The protein studied here was an F-box domain-containing protein from Bdelloidea, and the problem it posed was one of mixed chemistry. The site offered a strand whose edge was free to pair with a strand from a binder. Beside that strand lay a helix carrying greasy, acidic and basic side chains in close company, and a loop rich in polar and aromatic groups. A binder therefore had to satisfy backbone hydrogen bonds, cover greasy surface and respect charge, all within one small footprint. Both the structures and the binding outcomes below were computed from models of the two proteins together; nothing was measured.

Target sequence: MTPSTANILTLSDEILLNIFNKLDNMDVLYSIIGVNRILDRVARDTSFTQSLNFLKILDNTNNLKINFILDRFCLDIIPRIKHSIKCLTIDLFSIDRVLRIGNYPQLRKLTLNNVQR

Starting binder sequence: MKKKKATIRFKLTFKDDDGDEPVEYEVPITIDDDNFAETIIKPINKILKKFKSVSGKPKYLEFYFDYLIPL

The binder was a minibinder of 71 residues. In the starting model, its third strand (residues 59 to 65) paired with target residues Arg108 to Asn114. Its first helix lay across target residues Asp96, Leu99 and Arg100, with Phe36 reaching the loop at Asn103 and Tyr104. Each variant below was compared with the running best, which at first was this starting design.

## Variant 1: p.Lys59Pro/p.Tyr67Lys

Both replacements fell on the binder's third strand. Lys59, near its beginning, shared a two-way backbone hydrogen bond with target Asn114. Tyr67, at its far end, used its side chain to hydrogen-bond the backbone of target Leu107. The predicted annotation for the binder was that p.Lys59Pro/p.Tyr67Lys made it bind the target worse, so the starting design stayed the running best.

In the model, Pro59 only grazed Asn114 and Lys67 had no lasting hold on the target. Glu62 also lost its salt bridge with target Lys109. Anchors were lost at both ends of the strand, which probably contributed, but the two effects cannot be separated.

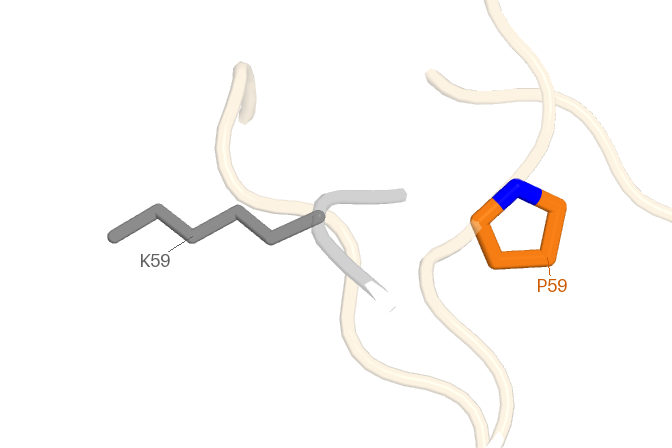
Close-up of p.Lys59Pro, with the old binder laid onto the new pose, the old side chain in gray and the new one in orange; no target residue, which would be blue, is close enough to be drawn. Dashes in these pictures mark polar contacts in a single prediction; the text goes by what most predictions agree on, which may be fewer bonds.

## Variant 2: p.Phe36Ile

Phe36 sat on the binder's first helix, its ring against target Asn103 and Tyr104. Here it was replaced alone. Under p.Phe36Ile, binding to the target was predicted to be worse, and the running best did not change.

The model did not place Ile36 reliably, so its new contacts cannot be read. One plausible reason is that isoleucine has no aromatic ring to set against Tyr104.

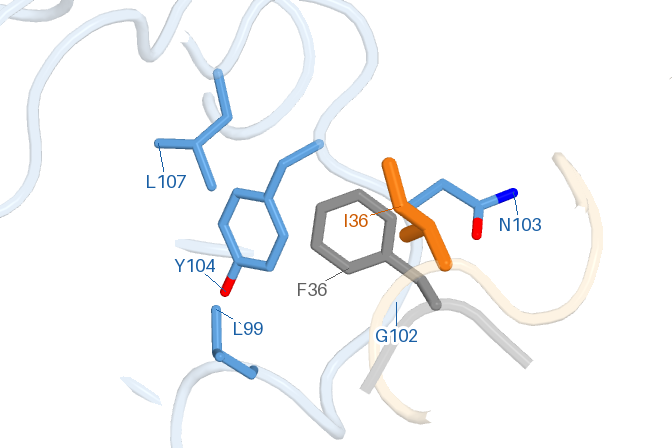
Close-up of p.Phe36Ile with target residues Leu99, Gly102, Asn103, Tyr104 and Leu107.

## Variant 3: p.Asp33Phe/p.Phe36Ala

Asp33, in the loop before the first helix, made a hydrogen bond to target Asn103 through its backbone. Phe36 covered Asn103 and Tyr104, as before. Predicted binding after p.Asp33Phe/p.Phe36Ala was much weaker, and the running best was kept.

Neither new side chain was positioned with confidence. Alanine is far smaller than phenylalanine, so lost cover over the loop is a likely factor. The share owed to Phe33 is unknown.

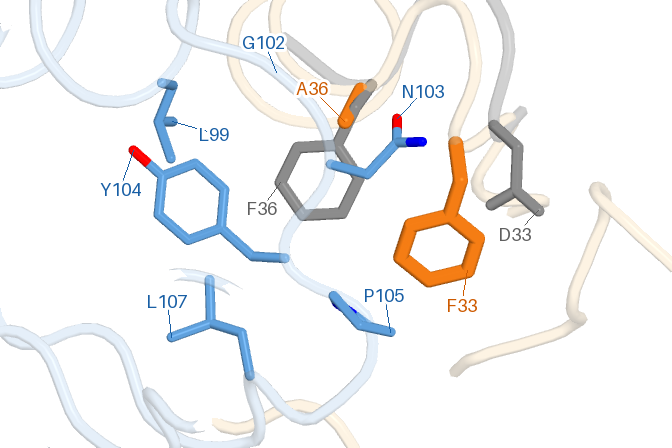
Close-up of p.Asp33Phe and p.Phe36Ala with target residues Leu99, Gly102, Asn103, Tyr104, Pro105 and Leu107.

## Variant 4: p.Phe65Ile

Phe65 lay on the third strand, where it paired with the backbone of target Arg108 while its side chain rested against Leu107 and Arg108. It was the only residue replaced. The models suggested that p.Phe65Ile would render the binder, relative to the running best, more potent at binding the target. The replacement was carried forward, and the running best now had Ile65.

Ile65 kept both the pairing and the side-chain contacts, while Glu62 no longer rested against target Thr111. The contacts therefore do not explain the gain. They show only that a greasy side chain without a ring could fill this place.

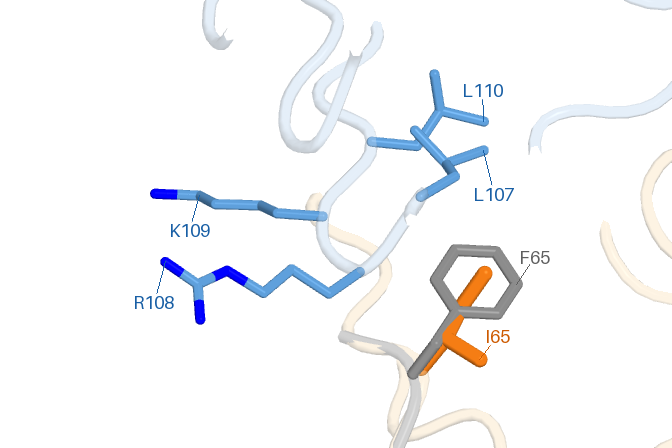
Close-up of p.Phe65Ile with target residues Leu107, Arg108, Lys109 and Leu110.

## Variant 5: p.Phe36Ile/p.Ile44Leu

The isoleucine at position 36 returned, now beside Ile65 and joined by a second replacement on the same helix. Phe36 still covered target Asn103 and Tyr104; Ile44 only brushed Leu110 and Leu112. Following p.Phe36Ile/p.Ile44Leu, this binder was predicted to bind the target less tightly, and neither replacement was kept.

Leu44 settled against Leu112, but binder Phe63 lost its own contact there. Ile36 made only light contact with Leu99, Gly102 and Tyr104. The smaller, ringless side chain at 36 may again have cost cover, though this pair does not isolate it.

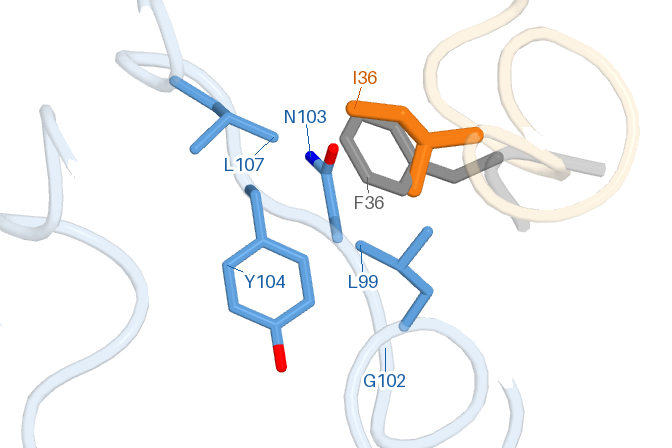
Close-up of p.Phe36Ile with target residues Leu99, Gly102, Asn103, Tyr104 and Leu107.

## Variant 6: p.Ile65Ala

This variant trimmed the new Ile65, which paired with target Arg108 and rested against Leu107 and Arg108. In the predictions, p.Ile65Ala within the binding region of the binder strongly disfavored binding to the target. Ile65 remained in the running best.

Ala65 kept no lasting contact, and even the backbone pairing with Arg108 was gone. Tyr67 also lost its hydrogen bond to the backbone of Leu107. As this was a single replacement, the loss belongs to position 65, where alanine was probably too small to hold the strand's end in place.

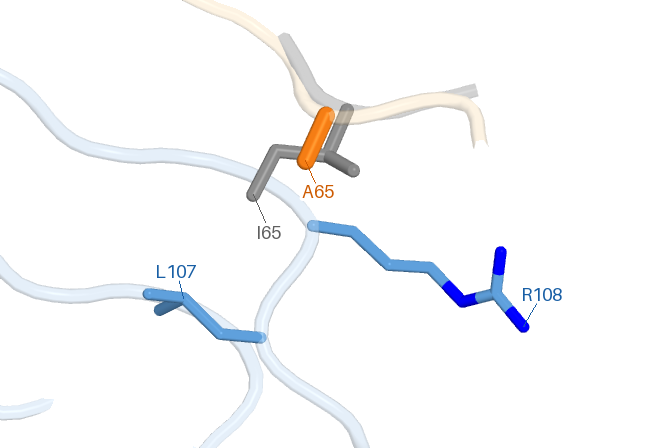
Close-up of p.Ile65Ala with target residues Leu107 and Arg108.

## Variant 7: p.Ala37Ile/p.Lys57Ser

Ala37, on the first helix, touched target Leu99 and Arg100. Lys57, in the loop leading into the third strand, lay against target Gln116. The predicted annotation for the binder was that p.Ala37Ile/p.Lys57Ser made it bind the target worse, and the running best stood.

Ile37 still met Leu99 and Arg100, but Ser57 merely grazed Asn114. Nearby, Glu38 lost its salt bridge with target Arg100, and Ile41 came away from Asp96. The bulkier side chain at 37 may have disturbed these neighbors, although Ser57 could share the blame.

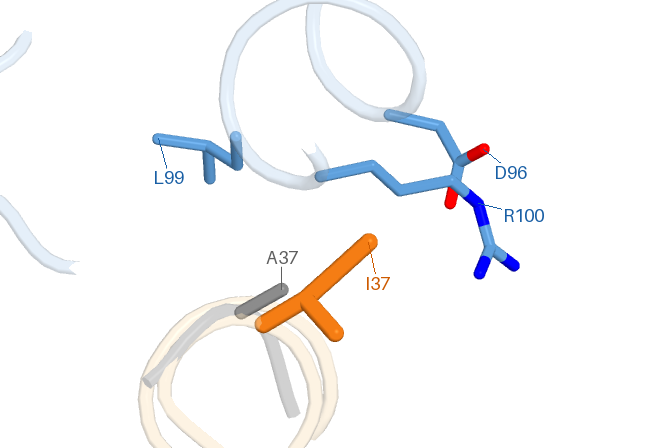
Close-up of p.Ala37Ile with target residues Asp96, Leu99 and Arg100.

## Variant 8: p.Phe36Val/p.Leu61Phe

Phe36 covered target Asn103 and Tyr104 from the helix. Leu61, in the middle of the third strand, paired with the backbone of target Leu112. Under p.Phe36Val/p.Leu61Phe, binding to the target was predicted to be worse, and both original residues stayed.

Phe61 kept its pairing and added contact with Leu92 and Asn114, and Pro58 gained a backbone hydrogen bond to Asn114. Val36, however, held only Asn103. The smaller side chain at 36 may have outweighed the gains, but the two replacements were not separated.

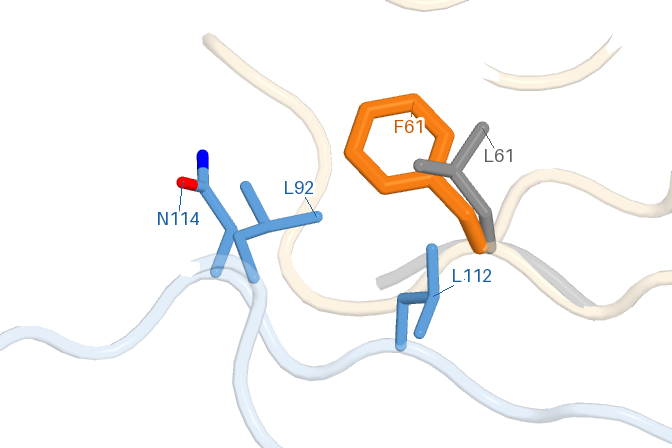
Close-up of p.Leu61Phe with target residues Leu92, Leu112 and Asn114.

## Variant 9: p.Asp33Lys/p.Glu62Asp

In the running best, loop residue Asp33 rested against target Asn103. Strand residue Glu62 lightly touched Lys109, Leu110 and Thr111. Predicted binding after p.Asp33Lys/p.Glu62Asp was weaker, so neither was carried forward.

Lys33 kept its contact with Asn103 and added a backbone hydrogen bond to it. Asp62 rested against Lys109 and hydrogen-bonded Thr111. These contacts looked richer, not poorer, and do not explain the result.

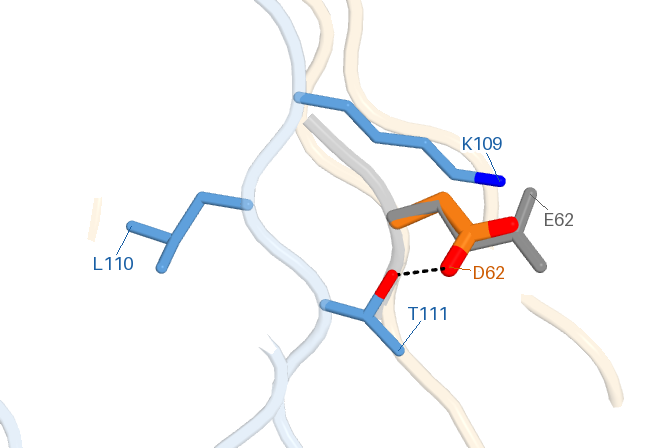
Close-up of p.Glu62Asp with target residues Lys109, Leu110 and Thr111.

## Variant 10: p.Phe36Leu/p.Glu62Leu

Phe36 again gave up its place against target Asn103 and Tyr104, this time to leucine. Glu62, with its light touches on Lys109, Leu110 and Thr111, also became leucine. The models suggested that p.Phe36Leu/p.Glu62Leu would render the binder, relative to the running best, less potent at binding the target. The running best was unchanged.

Here the whole pose shifted. Leu36 met Leu99 and Tyr104, and Leu62 met Asn113. Leu61 now paired with Asn114 instead of Leu112, while Phe63 lost its pairing with Leu110. The altered strand pairing may explain the loss, but which replacement caused it is unclear.

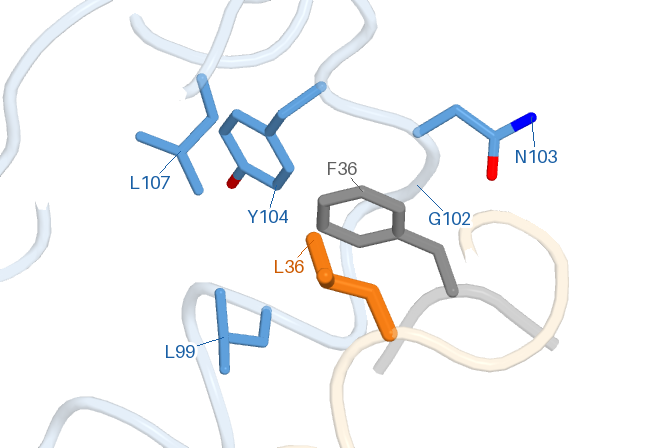
Close-up of p.Phe36Leu with target residues Leu99, Gly102, Asn103, Tyr104 and Leu107.

## Variant 11: p.Ala37His/p.Lys59Ile

Ala37 touched target Leu99 and Arg100 from the helix, and Lys59 paired with the backbone of target Asn114 at the start of the strand. Following p.Ala37His/p.Lys59Ile, this binder was predicted to bind the target more tightly. Both replacements entered the running best.

His37 hydrogen-bonded Asp96 and lay against Asp96, Leu99 and Arg100. Ile59 reached Leu92 and Asn114 and kept a backbone hydrogen bond to Asn114, as did Lys57. The salt bridge from Glu38 to Arg100 was lost. A polar group near an acid and a greasy one near a leucine are both sensible matches, but the pair shares the credit.

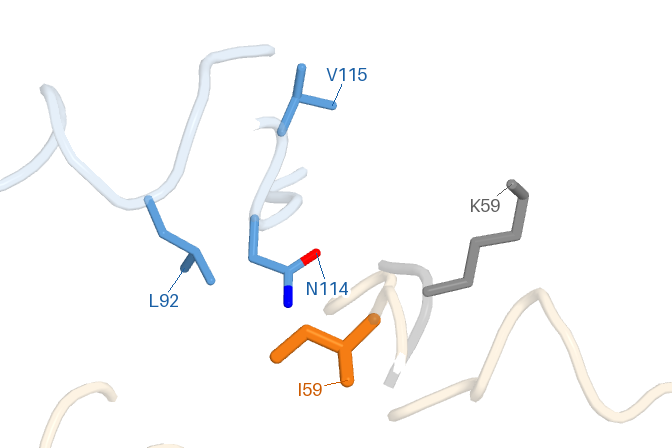
Close-up of p.Lys59Ile with target residues Leu92, Asn114 and Val115.

## Variant 12: p.Lys4Leu/p.Asp33Gly

Lys4, on the binder's first strand, hydrogen-bonded the backbone of target Pro105 through its side chain. Asp33 lightly touched Asn103. In the predictions, p.Lys4Leu/p.Asp33Gly within the binding region of the binder strongly disfavored binding to the target, and the running best was retained.

Leu4 found no lasting contact. Gly33 made a backbone hydrogen bond to Asn103, but Lys57 lost its own to Asn114, and Ile59 came away from Leu92. Leucine's side chain cannot form hydrogen bonds, so the lost link to Pro105 probably mattered, though Gly33 may have contributed.

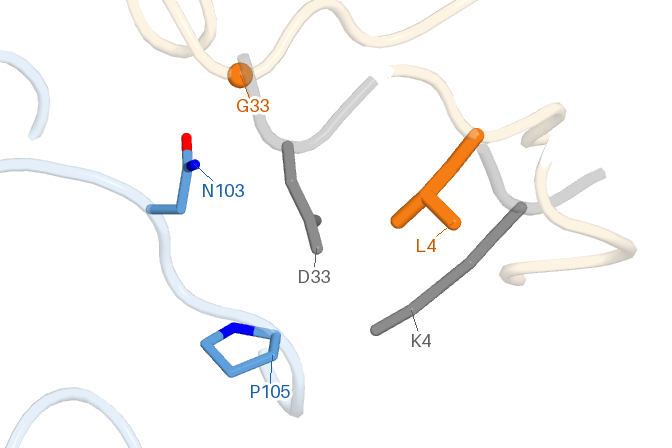
Close-up of p.Lys4Leu and p.Asp33Gly with target residues Asn103 and Pro105.

## Variant 13: p.Ile59His/p.Phe63Tyr

Ile59 rested against target Leu92 and Asn114 and held a backbone hydrogen bond to Asn114. Phe63, further along the strand, paired with Leu110 and lay against it. The predicted annotation for the binder was that p.Ile59His/p.Phe63Tyr made it bind the target far worse, so both residues stayed as they were.

His59 regained the two-way pairing with Asn114 but lost its side-chain contacts, while Tyr63 repeated the contacts of Phe63. Histidine is more polar than isoleucine and may suit the surface around Leu92 less well. The unchanged contacts at 63 do not rule out a cost there.

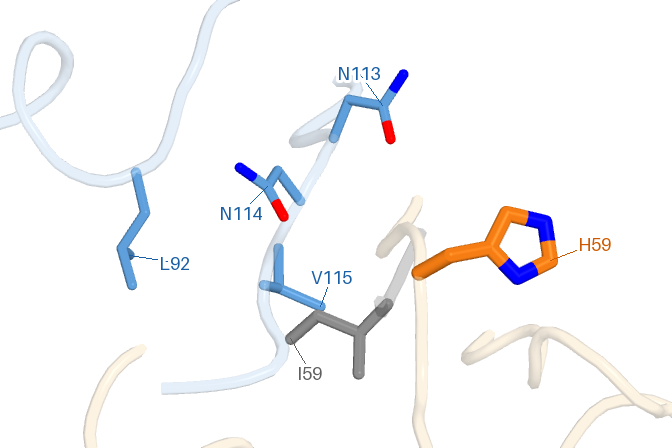
Close-up of p.Ile59His with target residues Leu92, Asn113, Asn114 and Val115.

## Variant 14: p.Lys57Ala/p.Tyr64Arg

Lys57 made a backbone hydrogen bond to target Asn114 from its loop, and Tyr64 lay against target Lys109 from the strand. Under p.Lys57Ala/p.Tyr64Arg, binding to the target was predicted to be essentially unaffected, and the running best was left as it was.

Ala57 only skimmed Asn114, and Arg64 still lay against Lys109. Ile59 recovered its two-way pairing with Asn114, and Glu62 formed a salt bridge with Lys109. These gains may have offset the lost hydrogen bond and the placing of one positive charge beside another.

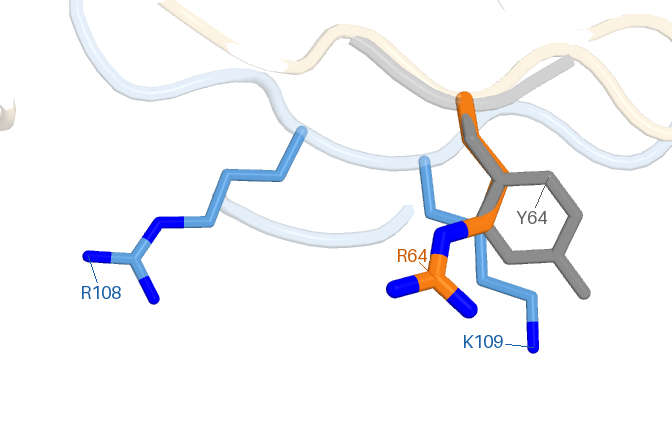
Close-up of p.Tyr64Arg with target residues Arg108 and Lys109.

## Variant 15: p.Lys57Gln/p.Leu61Ile

Lys57 again gave up its backbone hydrogen bond to target Asn114. Leu61 paired with Leu112 and rested its side chain there. Predicted binding after p.Lys57Gln/p.Leu61Ile was stronger, and both replacements joined the running best.

Gln57 scarcely met Asn114, and Ile61 kept its pairing but not its side-chain contact. Around them, Pro58 gained a backbone hydrogen bond to Asn114, Ile59 paired with it both ways, and Tyr60 met Asn113. Ile59 gave up its contacts with Leu92 and Asn114. Fuller backbone bonding may account for the gain, without showing which replacement brought it.

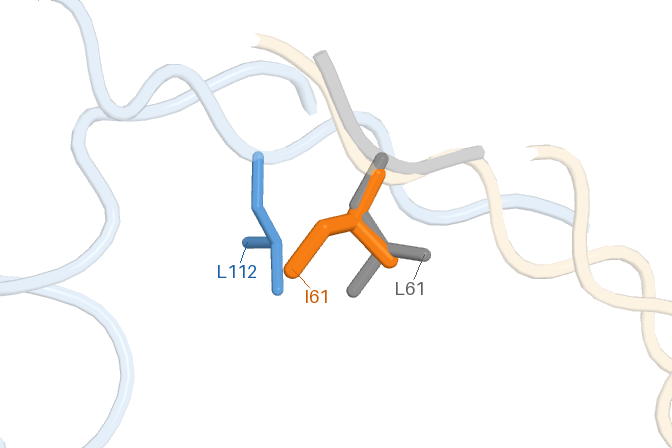
Close-up of p.Leu61Ile with target residue Leu112.

## Variant 16: p.Asp33Glu/p.Pro58Val

Asp33 rested against target Asn103, and Pro58 supplied the backbone hydrogen bond to Asn114 just described. The models suggested that p.Asp33Glu/p.Pro58Val would render the binder, relative to the running best, less potent at binding the target. Neither was adopted.

Glu33 kept both the negative charge and the contact with Asn103. Val58 had no lasting contact, and its hydrogen bond was gone. That loss may be part of the reason, but the longer acid at 33 cannot be excluded.

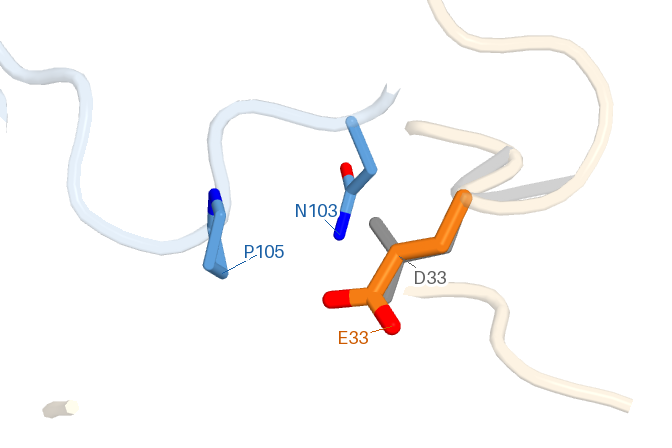
Close-up of p.Asp33Glu with target residues Asn103 and Pro105.

## The best design and what the site wants

The overall best was the running best left by p.Lys57Gln/p.Leu61Ile. It differed from the start by p.Ala37His, p.Lys57Gln, p.Lys59Ile, p.Leu61Ile and p.Phe65Ile, and was predicted to bind far better.

Final binder sequence: MKKKKATIRFKLTFKDDDGDEPVEYEVPITIDDDNFHETIIKPINKILKKFKSVSGQPIYIEFYIDYLIPL

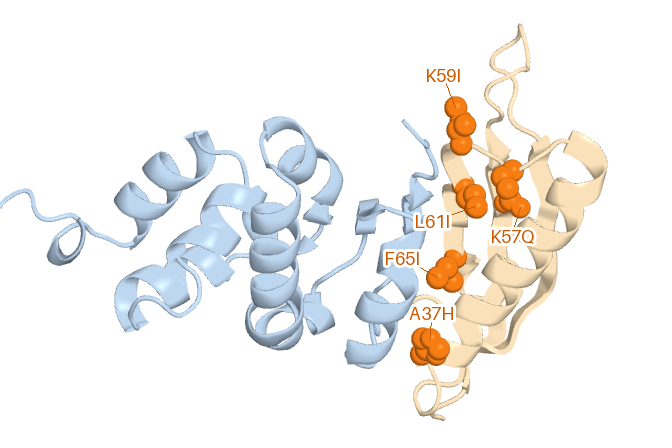
The whole final complex, with the target in pale blue, the binder in pale orange, and the side chains that differ from the start as orange spheres.

The predictions favored a binder that kept its third strand paired with target residues Arg108 to Asn114. At position 65, the end of that strand, the evidence was cleanest: isoleucine was favored over phenylalanine, and alanine was strongly disfavored. A greasy side chain of moderate size was wanted against Leu107 and Arg108.

Position 36 wanted phenylalanine, facing Asn103 and Tyr104. Isoleucine was worse there on its own, and every variant with valine, leucine or alanine was also worse, though those came with partners.

Elsewhere the lessons are softer, because replacements arrived in pairs. Histidine at 37, near Asp96, and isoleucine at 59, near the strand's start, were favored together; isoleucine at 37 and proline or histidine at 59 appeared only in losing pairs. Isoleucine at 61 was favored alongside glutamine at 57. Lys4, Asp33, Pro58 and Tyr67 were best left alone, since every variant that changed them was predicted to be worse.

What to avoid, then, is shrinking the side chains at 36 and 65, and risking the hydrogen bonds that hold the strand and its flanks. New contacts alone were no guarantee, as p.Asp33Lys/p.Glu62Asp showed.